Designing a minibinder against a ModE-like repressor

This site mixes oily side chains with charged and polar ones, spread over helices and nearby loops. Covering oily surface is generally favorable, but taking water away from a polar group carries a cost, so a binder has to balance the two. The target is the molybdate transport repressor ModE-like protein of Actinocrispum wychmicini, possibly just one domain of it. Nothing here was measured: the structures and all effects on binding are a model's predictions.

Target sequence: MVERRTKVSARHRHGENVSLRQLEYFVATASHRTITAAARKLGVSQSTLSQQLSELERIVGARLLVRHSGGVTLTEAGRVLAGRAQRVLTEVGHAVLATRAAAHRDPRS

Starting binder, 80 residues: SREEAEETILAILLEILEDVENGDNSGAFFWIFVLDQFLKENGVYPELLELVRKSLEDEDEDPKDALKRLIDEFRESIEQ

The starting design has no reliably predicted placement on the target. Each trial makes one substitution in the current lead, the best design so far, and is compared with it.

What does E41Q do, removing a negative charge from the binder's second helix?

Prediction: The modelled interface is essentially unchanged. Neither version settles into a dependable pose, so there are no contacts to interpret. The starting design remains the current lead.

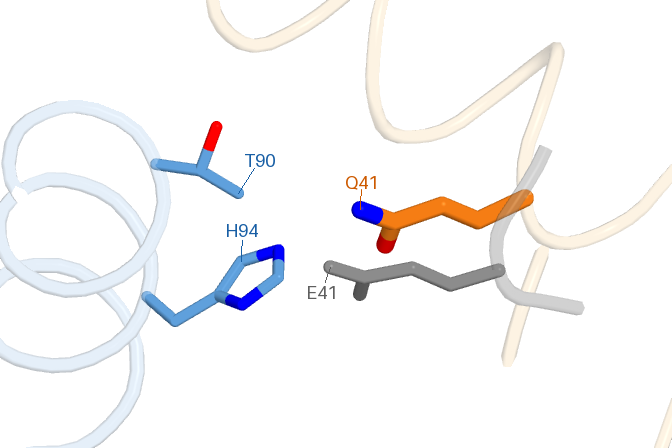
E41Q near target Thr90 and His94, with the old side chain in gray, the new one in orange and target residues in blue. In every panel, a dashed line is a polar contact in that particular model; the text follows the consensus of the predictions, so the two can differ.

What follows from F38T, a small polar residue in place of an aromatic one on the same helix?

Prediction: The modelled interface improves greatly, and this becomes the current lead. The binder now has a credible pose, in which Thr38 hydrogen bonds to target His94. The hydroxyl may anchor the helix, or losing the ring may let it seat; this trial cannot separate the two.

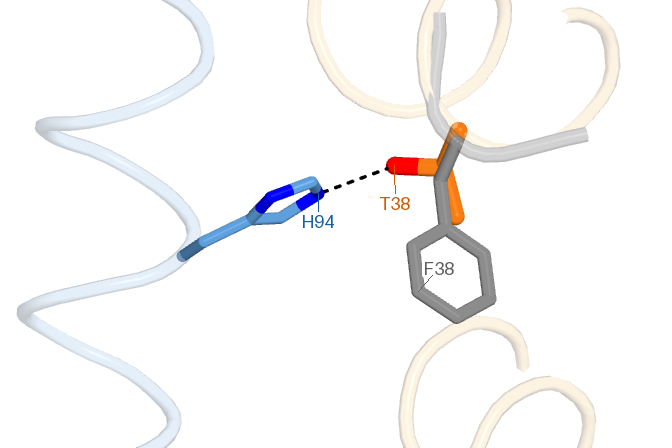
F38T beside target His94.

How does T8M fare on the binder's first helix?

Prediction: The modelled interface holds level, and Thr8 stays. Threonine only grazes target His94 and Leu97. Methionine rests against His94, and binder Phe30 picks up target Val92, but the added contact brings no clear benefit.

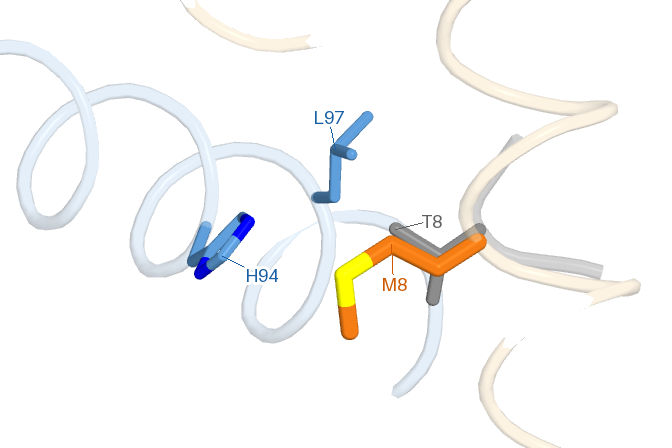
T8M with target His94 and Leu97.

What happens when F30W enlarges a ring on the second helix?

Prediction: The modelled interface deteriorates, so Phe30 is kept. Phenylalanine lies against target Leu89 and Gly93. Tryptophan keeps both, adds Val92 and hydrogen bonds to the backbone of Leu89. These contacts do not explain the setback, though the larger ring may fit less comfortably.

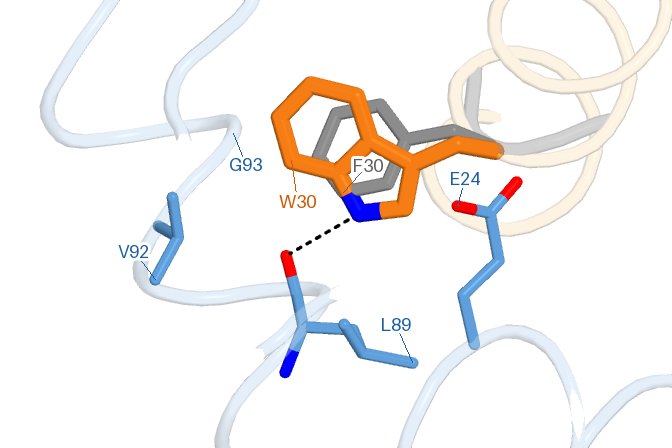
W30 in place of phenylalanine (F30W), among target Glu24, Leu89, Val92 and Gly93.

And F30K, which puts a positive charge there?

Prediction: Here too the modelled interface deteriorates, and the substitution is dropped. Lysine leaves target Leu89 and Gly93 to lie against Glu24, without forming a salt bridge. Binder Phe29 also shifts from target Glu24 to His32. Uncovering the nonpolar patch is a likely cost.

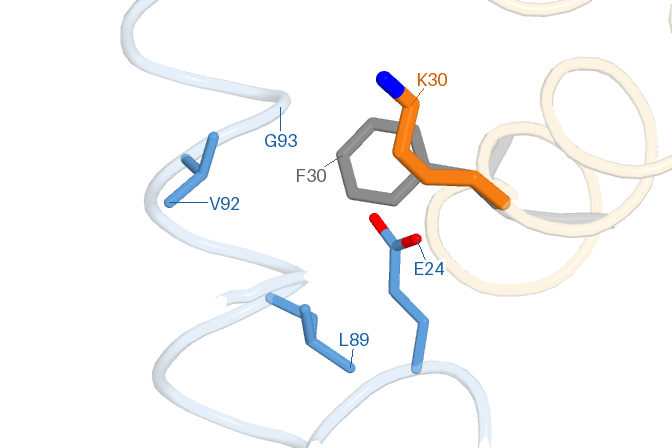
F30K with target Glu24, Leu89, Val92 and Gly93.

What comes of Q37L, trading an amide for a hydrocarbon on the second helix?

Prediction: The modelled interface deteriorates, and Gln37 remains. Glutamine touches target Thr90, while leucine also reaches Gln86 and Arg87. All are polar, so leucine may shield them from water while offering no hydrogen bond in return.

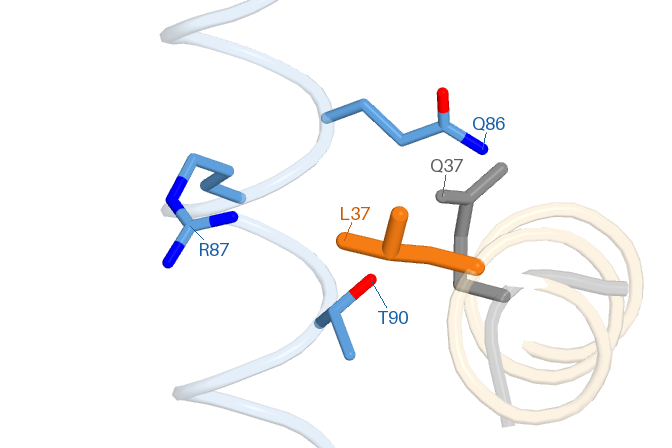
Q37L near target Gln86, Arg87 and Thr90.

What is the effect of S26E, near the start of the second helix?

Prediction: The modelled interface improves, and Glu26 joins the current lead. Serine has a hydrogen bond to target Arg21 and a backbone-to-backbone one with Leu42. Glutamate forms a salt bridge with Arg21, hydrogen bonds to Tyr25 and lies against Tyr25 and Val44. Binder Phe30 also gains target Val92. A longer, acidic side chain appears to complement the arginine and tyrosine together.

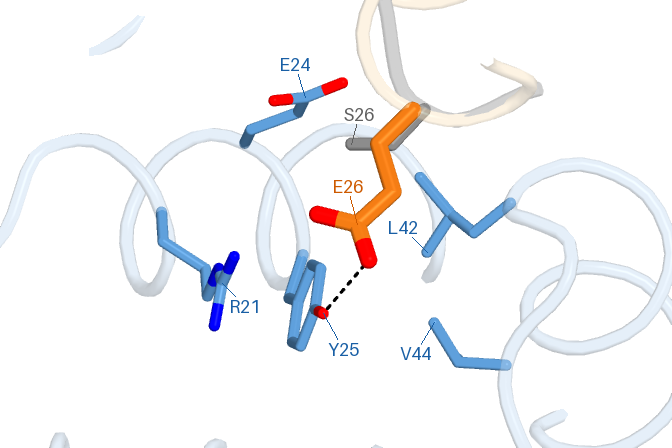
S26E among target Arg21, Glu24, Tyr25, Leu42 and Val44.

How does the same position respond to E26W?

Prediction: The modelled interface deteriorates sharply, so Glu26 is retained. Tryptophan spreads over target Arg21, Glu24, Tyr25 and Leu42 and hydrogen bonds to Glu24, but the salt bridge and the bond to Tyr25 disappear. Binder Asn25 loses target Gly43, and binder Phe30 swaps its backbone hydrogen bond to Glu24 for simple contact. Bulk seems a poor replacement for charge pairing here.

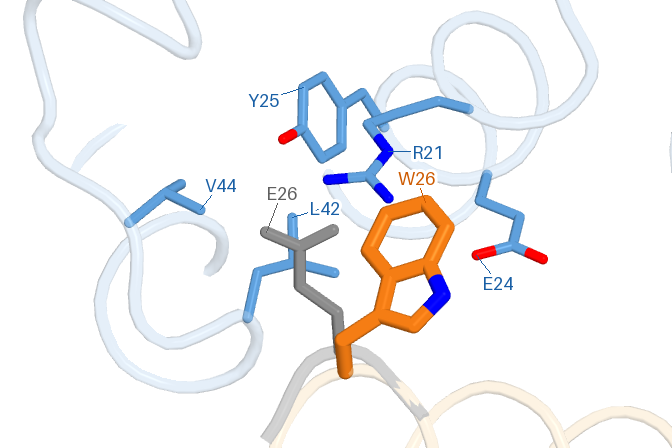
E26W with target Arg21, Glu24, Tyr25, Leu42 and Val44.

What does F33V do, shrinking a side chain midway along the second helix?

Prediction: A large improvement in the modelled interface makes this the current lead. Valine keeps phenylalanine's contacts with target Gln86 and Leu89 but gives up Val27. Binder Phe29 takes over target Val27, and binder Val34 reaches target Thr90. The smaller residue probably lets its neighbors settle closer.

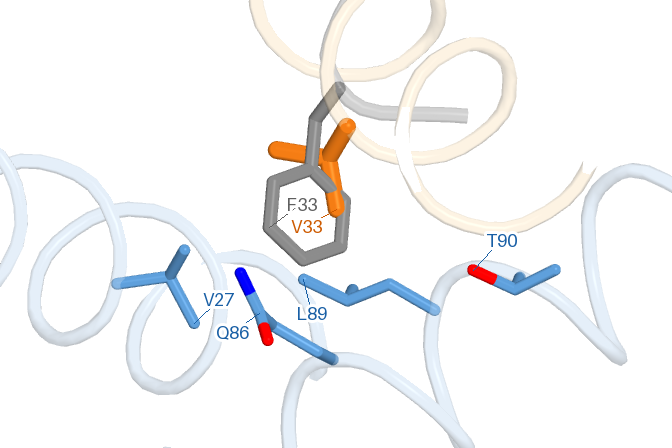
F33V near target Val27, Gln86, Leu89 and Thr90.

What about A11L, a larger nonpolar residue on the first helix?

Prediction: There is no real change in the modelled interface, and Ala11 stays. Either side chain touches target Leu97, but with leucine present, binder Ile12 loses its own contact there. One contact seems simply to be traded for another.

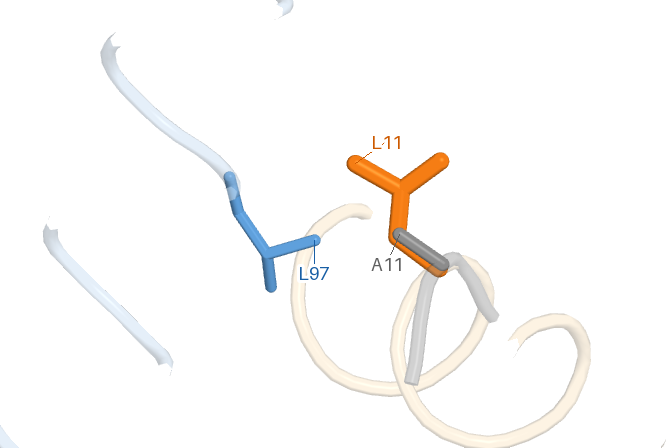
A11L beside target Leu97.

What results when F30V shrinks the side chain at position 30?

Prediction: The modelled interface deteriorates, leaving Phe30 in place. Phenylalanine covers target Leu89, Val92 and Gly93 and has a backbone hydrogen bond with Glu24; valine merely touches Glu24. Taken with tryptophan and lysine, this suggests that the patch suits a nonpolar ring of phenylalanine's size.

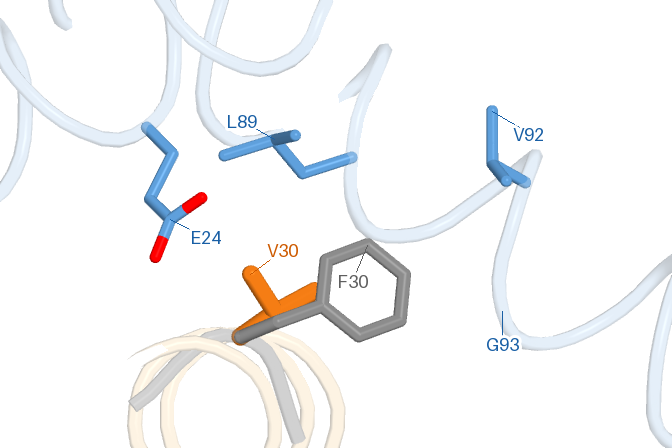
F30V with target Glu24, Leu89, Val92 and Gly93.

What does E4Q bring, neutralizing a charge near the binder's N-terminus?

Prediction: The modelled interface is about the same, and the current lead stands. Neither residue makes lasting contact with the target, which is probably why the charge matters little.

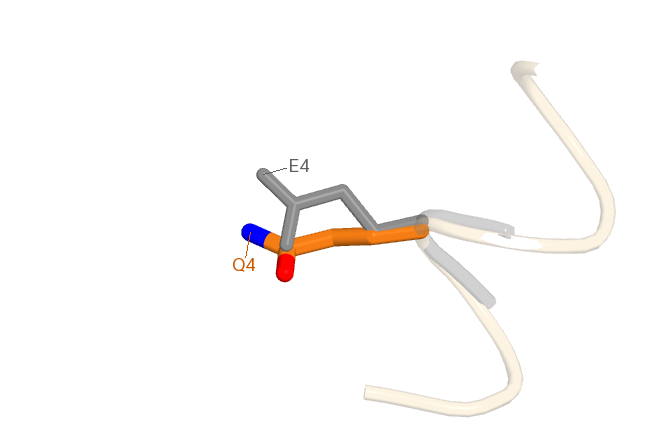
E4Q, with no target residue near enough to be drawn.

How does E15W play out, farther along the first helix?

Prediction: The modelled interface deteriorates severely, and Glu15 is kept. Its salt bridge to target Arg100 gives way to tryptophan resting on that arginine. Binder Ala11 also loses target Leu97, and binder Glu41 comes close to the similarly charged target Glu91. The charge pair may help hold the whole binder in position.

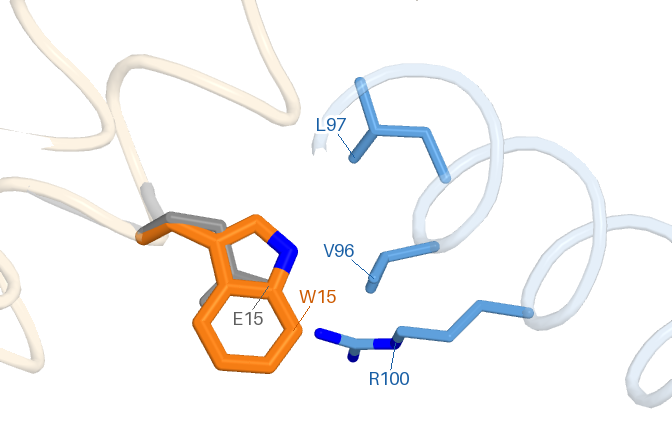
E15W near target Val96, Leu97 and Arg100.

What happens with T8L, a branched hydrocarbon at position 8?

Prediction: The modelled interface neither improves nor deteriorates appreciably, so the substitution is set aside. Leucine sits against target His94 and Leu97, which threonine only brushes, and binder Glu15 gains contact with Leu97. As with methionine, closer packing at this position seems to count for little.

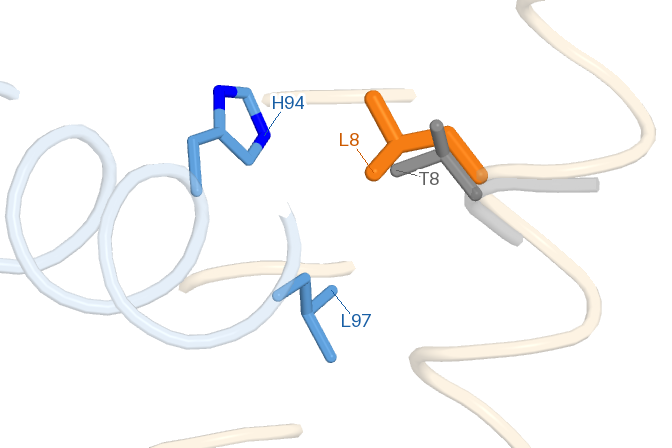
T8L with target His94 and Leu97.

What follows from W31R, exchanging a ring for a positive charge on the second helix?

Prediction: The modelled interface deteriorates greatly, and Trp31 stays. Tryptophan covers target Gly93, Val96 and Leu97; arginine loses these and sits near the positive Arg100. Binder Glu15 gains target Leu97 and binder Val34 gains target Gly93, while binder Ala11 loses Leu97. Lost nonpolar packing and charge repulsion probably both contribute.

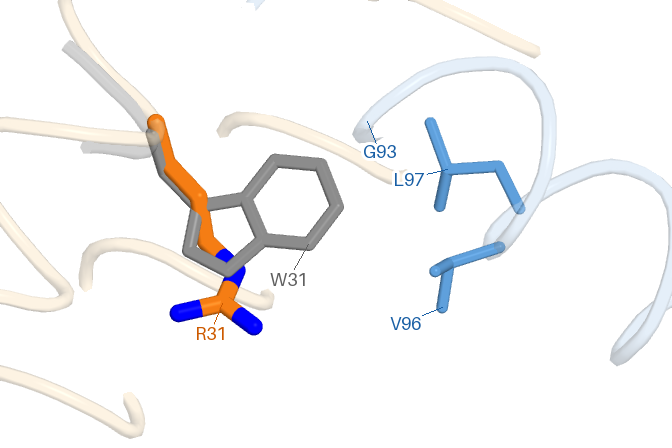
W31R among target Gly93, Val96 and Leu97.

How does Q37R fare, with a long, charged side chain at position 37?

Prediction: Little changes in the modelled interface, and the current lead keeps Gln37. Arginine preserves the contact with target Thr90 and adds Arg87, at the price of bringing like charges together. The effects may cancel. Unlike leucine, both glutamine and arginine have polar tips, which this spot seems to prefer.

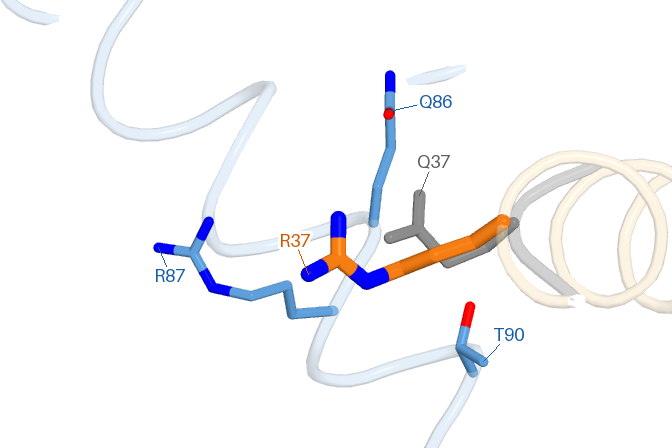
Q37R near target Gln86, Arg87 and Thr90.

What does T8M do now that the current lead carries Glu26 and Val33?

Prediction: Once more the modelled interface holds steady, and threonine remains. Methionine again replaces glancing contacts with target His94 and Leu97 by firmer contact with His94, to no evident advantage.

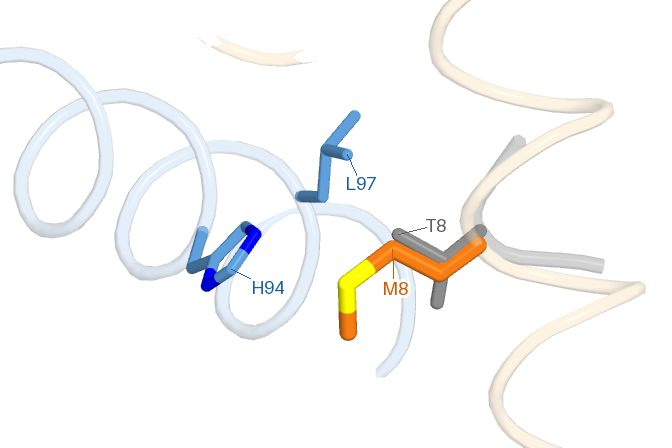
T8M beside target His94 and Leu97.

What is the effect of I12T, a smaller, polar residue on the first helix?

Prediction: The modelled interface is much as before, and Ile12 is retained. Threonine hardly reaches target Leu97, which isoleucine rests against, and binder Asn25 loses target Gly43. Neither contact appears essential.

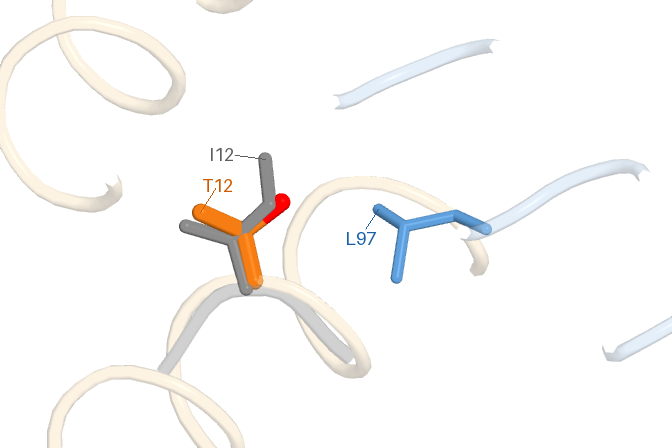
I12T next to target Leu97.

The best design overall carries S26E/F33V/F38T. Its modelled interface is far better than the starting design's and is predicted with confidence.

Final sequence: SREEAEETILAILLEILEDVENGDNEGAFFWIVVLDQTLKENGVYPELLELVRKSLEDEDEDPKDALKRLIDEFRESIEQ

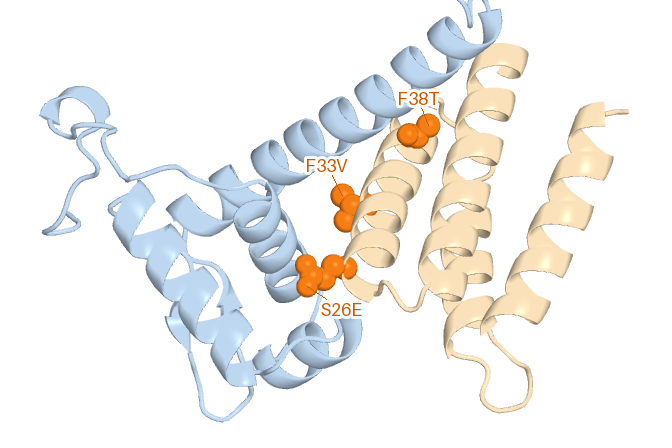
The final complex, with the target in pale blue, the binder in pale orange and the side chains that differ from the start as orange spheres.

What does this target want from a binder?

The predictions favor a nonpolar core on the binder's second helix: Phe30 over target Leu89, Val92 and Gly93, and Trp31 over target Gly93, Val96 and Leu97. Beside these they favor smaller residues, with Val33 against target Gln86 and Leu89, and Thr38 hydrogen bonded to target His94. Acidic side chains flank the core, binder Glu26 pairing with target Arg21 and binder Glu15 with target Arg100. Binder position 37 does best with a polar tip.

Binder Asn25, Phe29 and Val34 add packing, and binder Glu57 forms a salt bridge with target Lys41, though none of these was varied. Binder positions 4, 8, 11 and 12 tolerate the substitutions tried without gaining from them.

The predictions argue against phenylalanine at binder positions 33 and 38, tryptophan in place of either flanking glutamate, positive charge at 30 or 31, a larger or smaller residue at 30, and leucine at 37. Throughout, they favor matching size and charge to the target over simply touching more of it.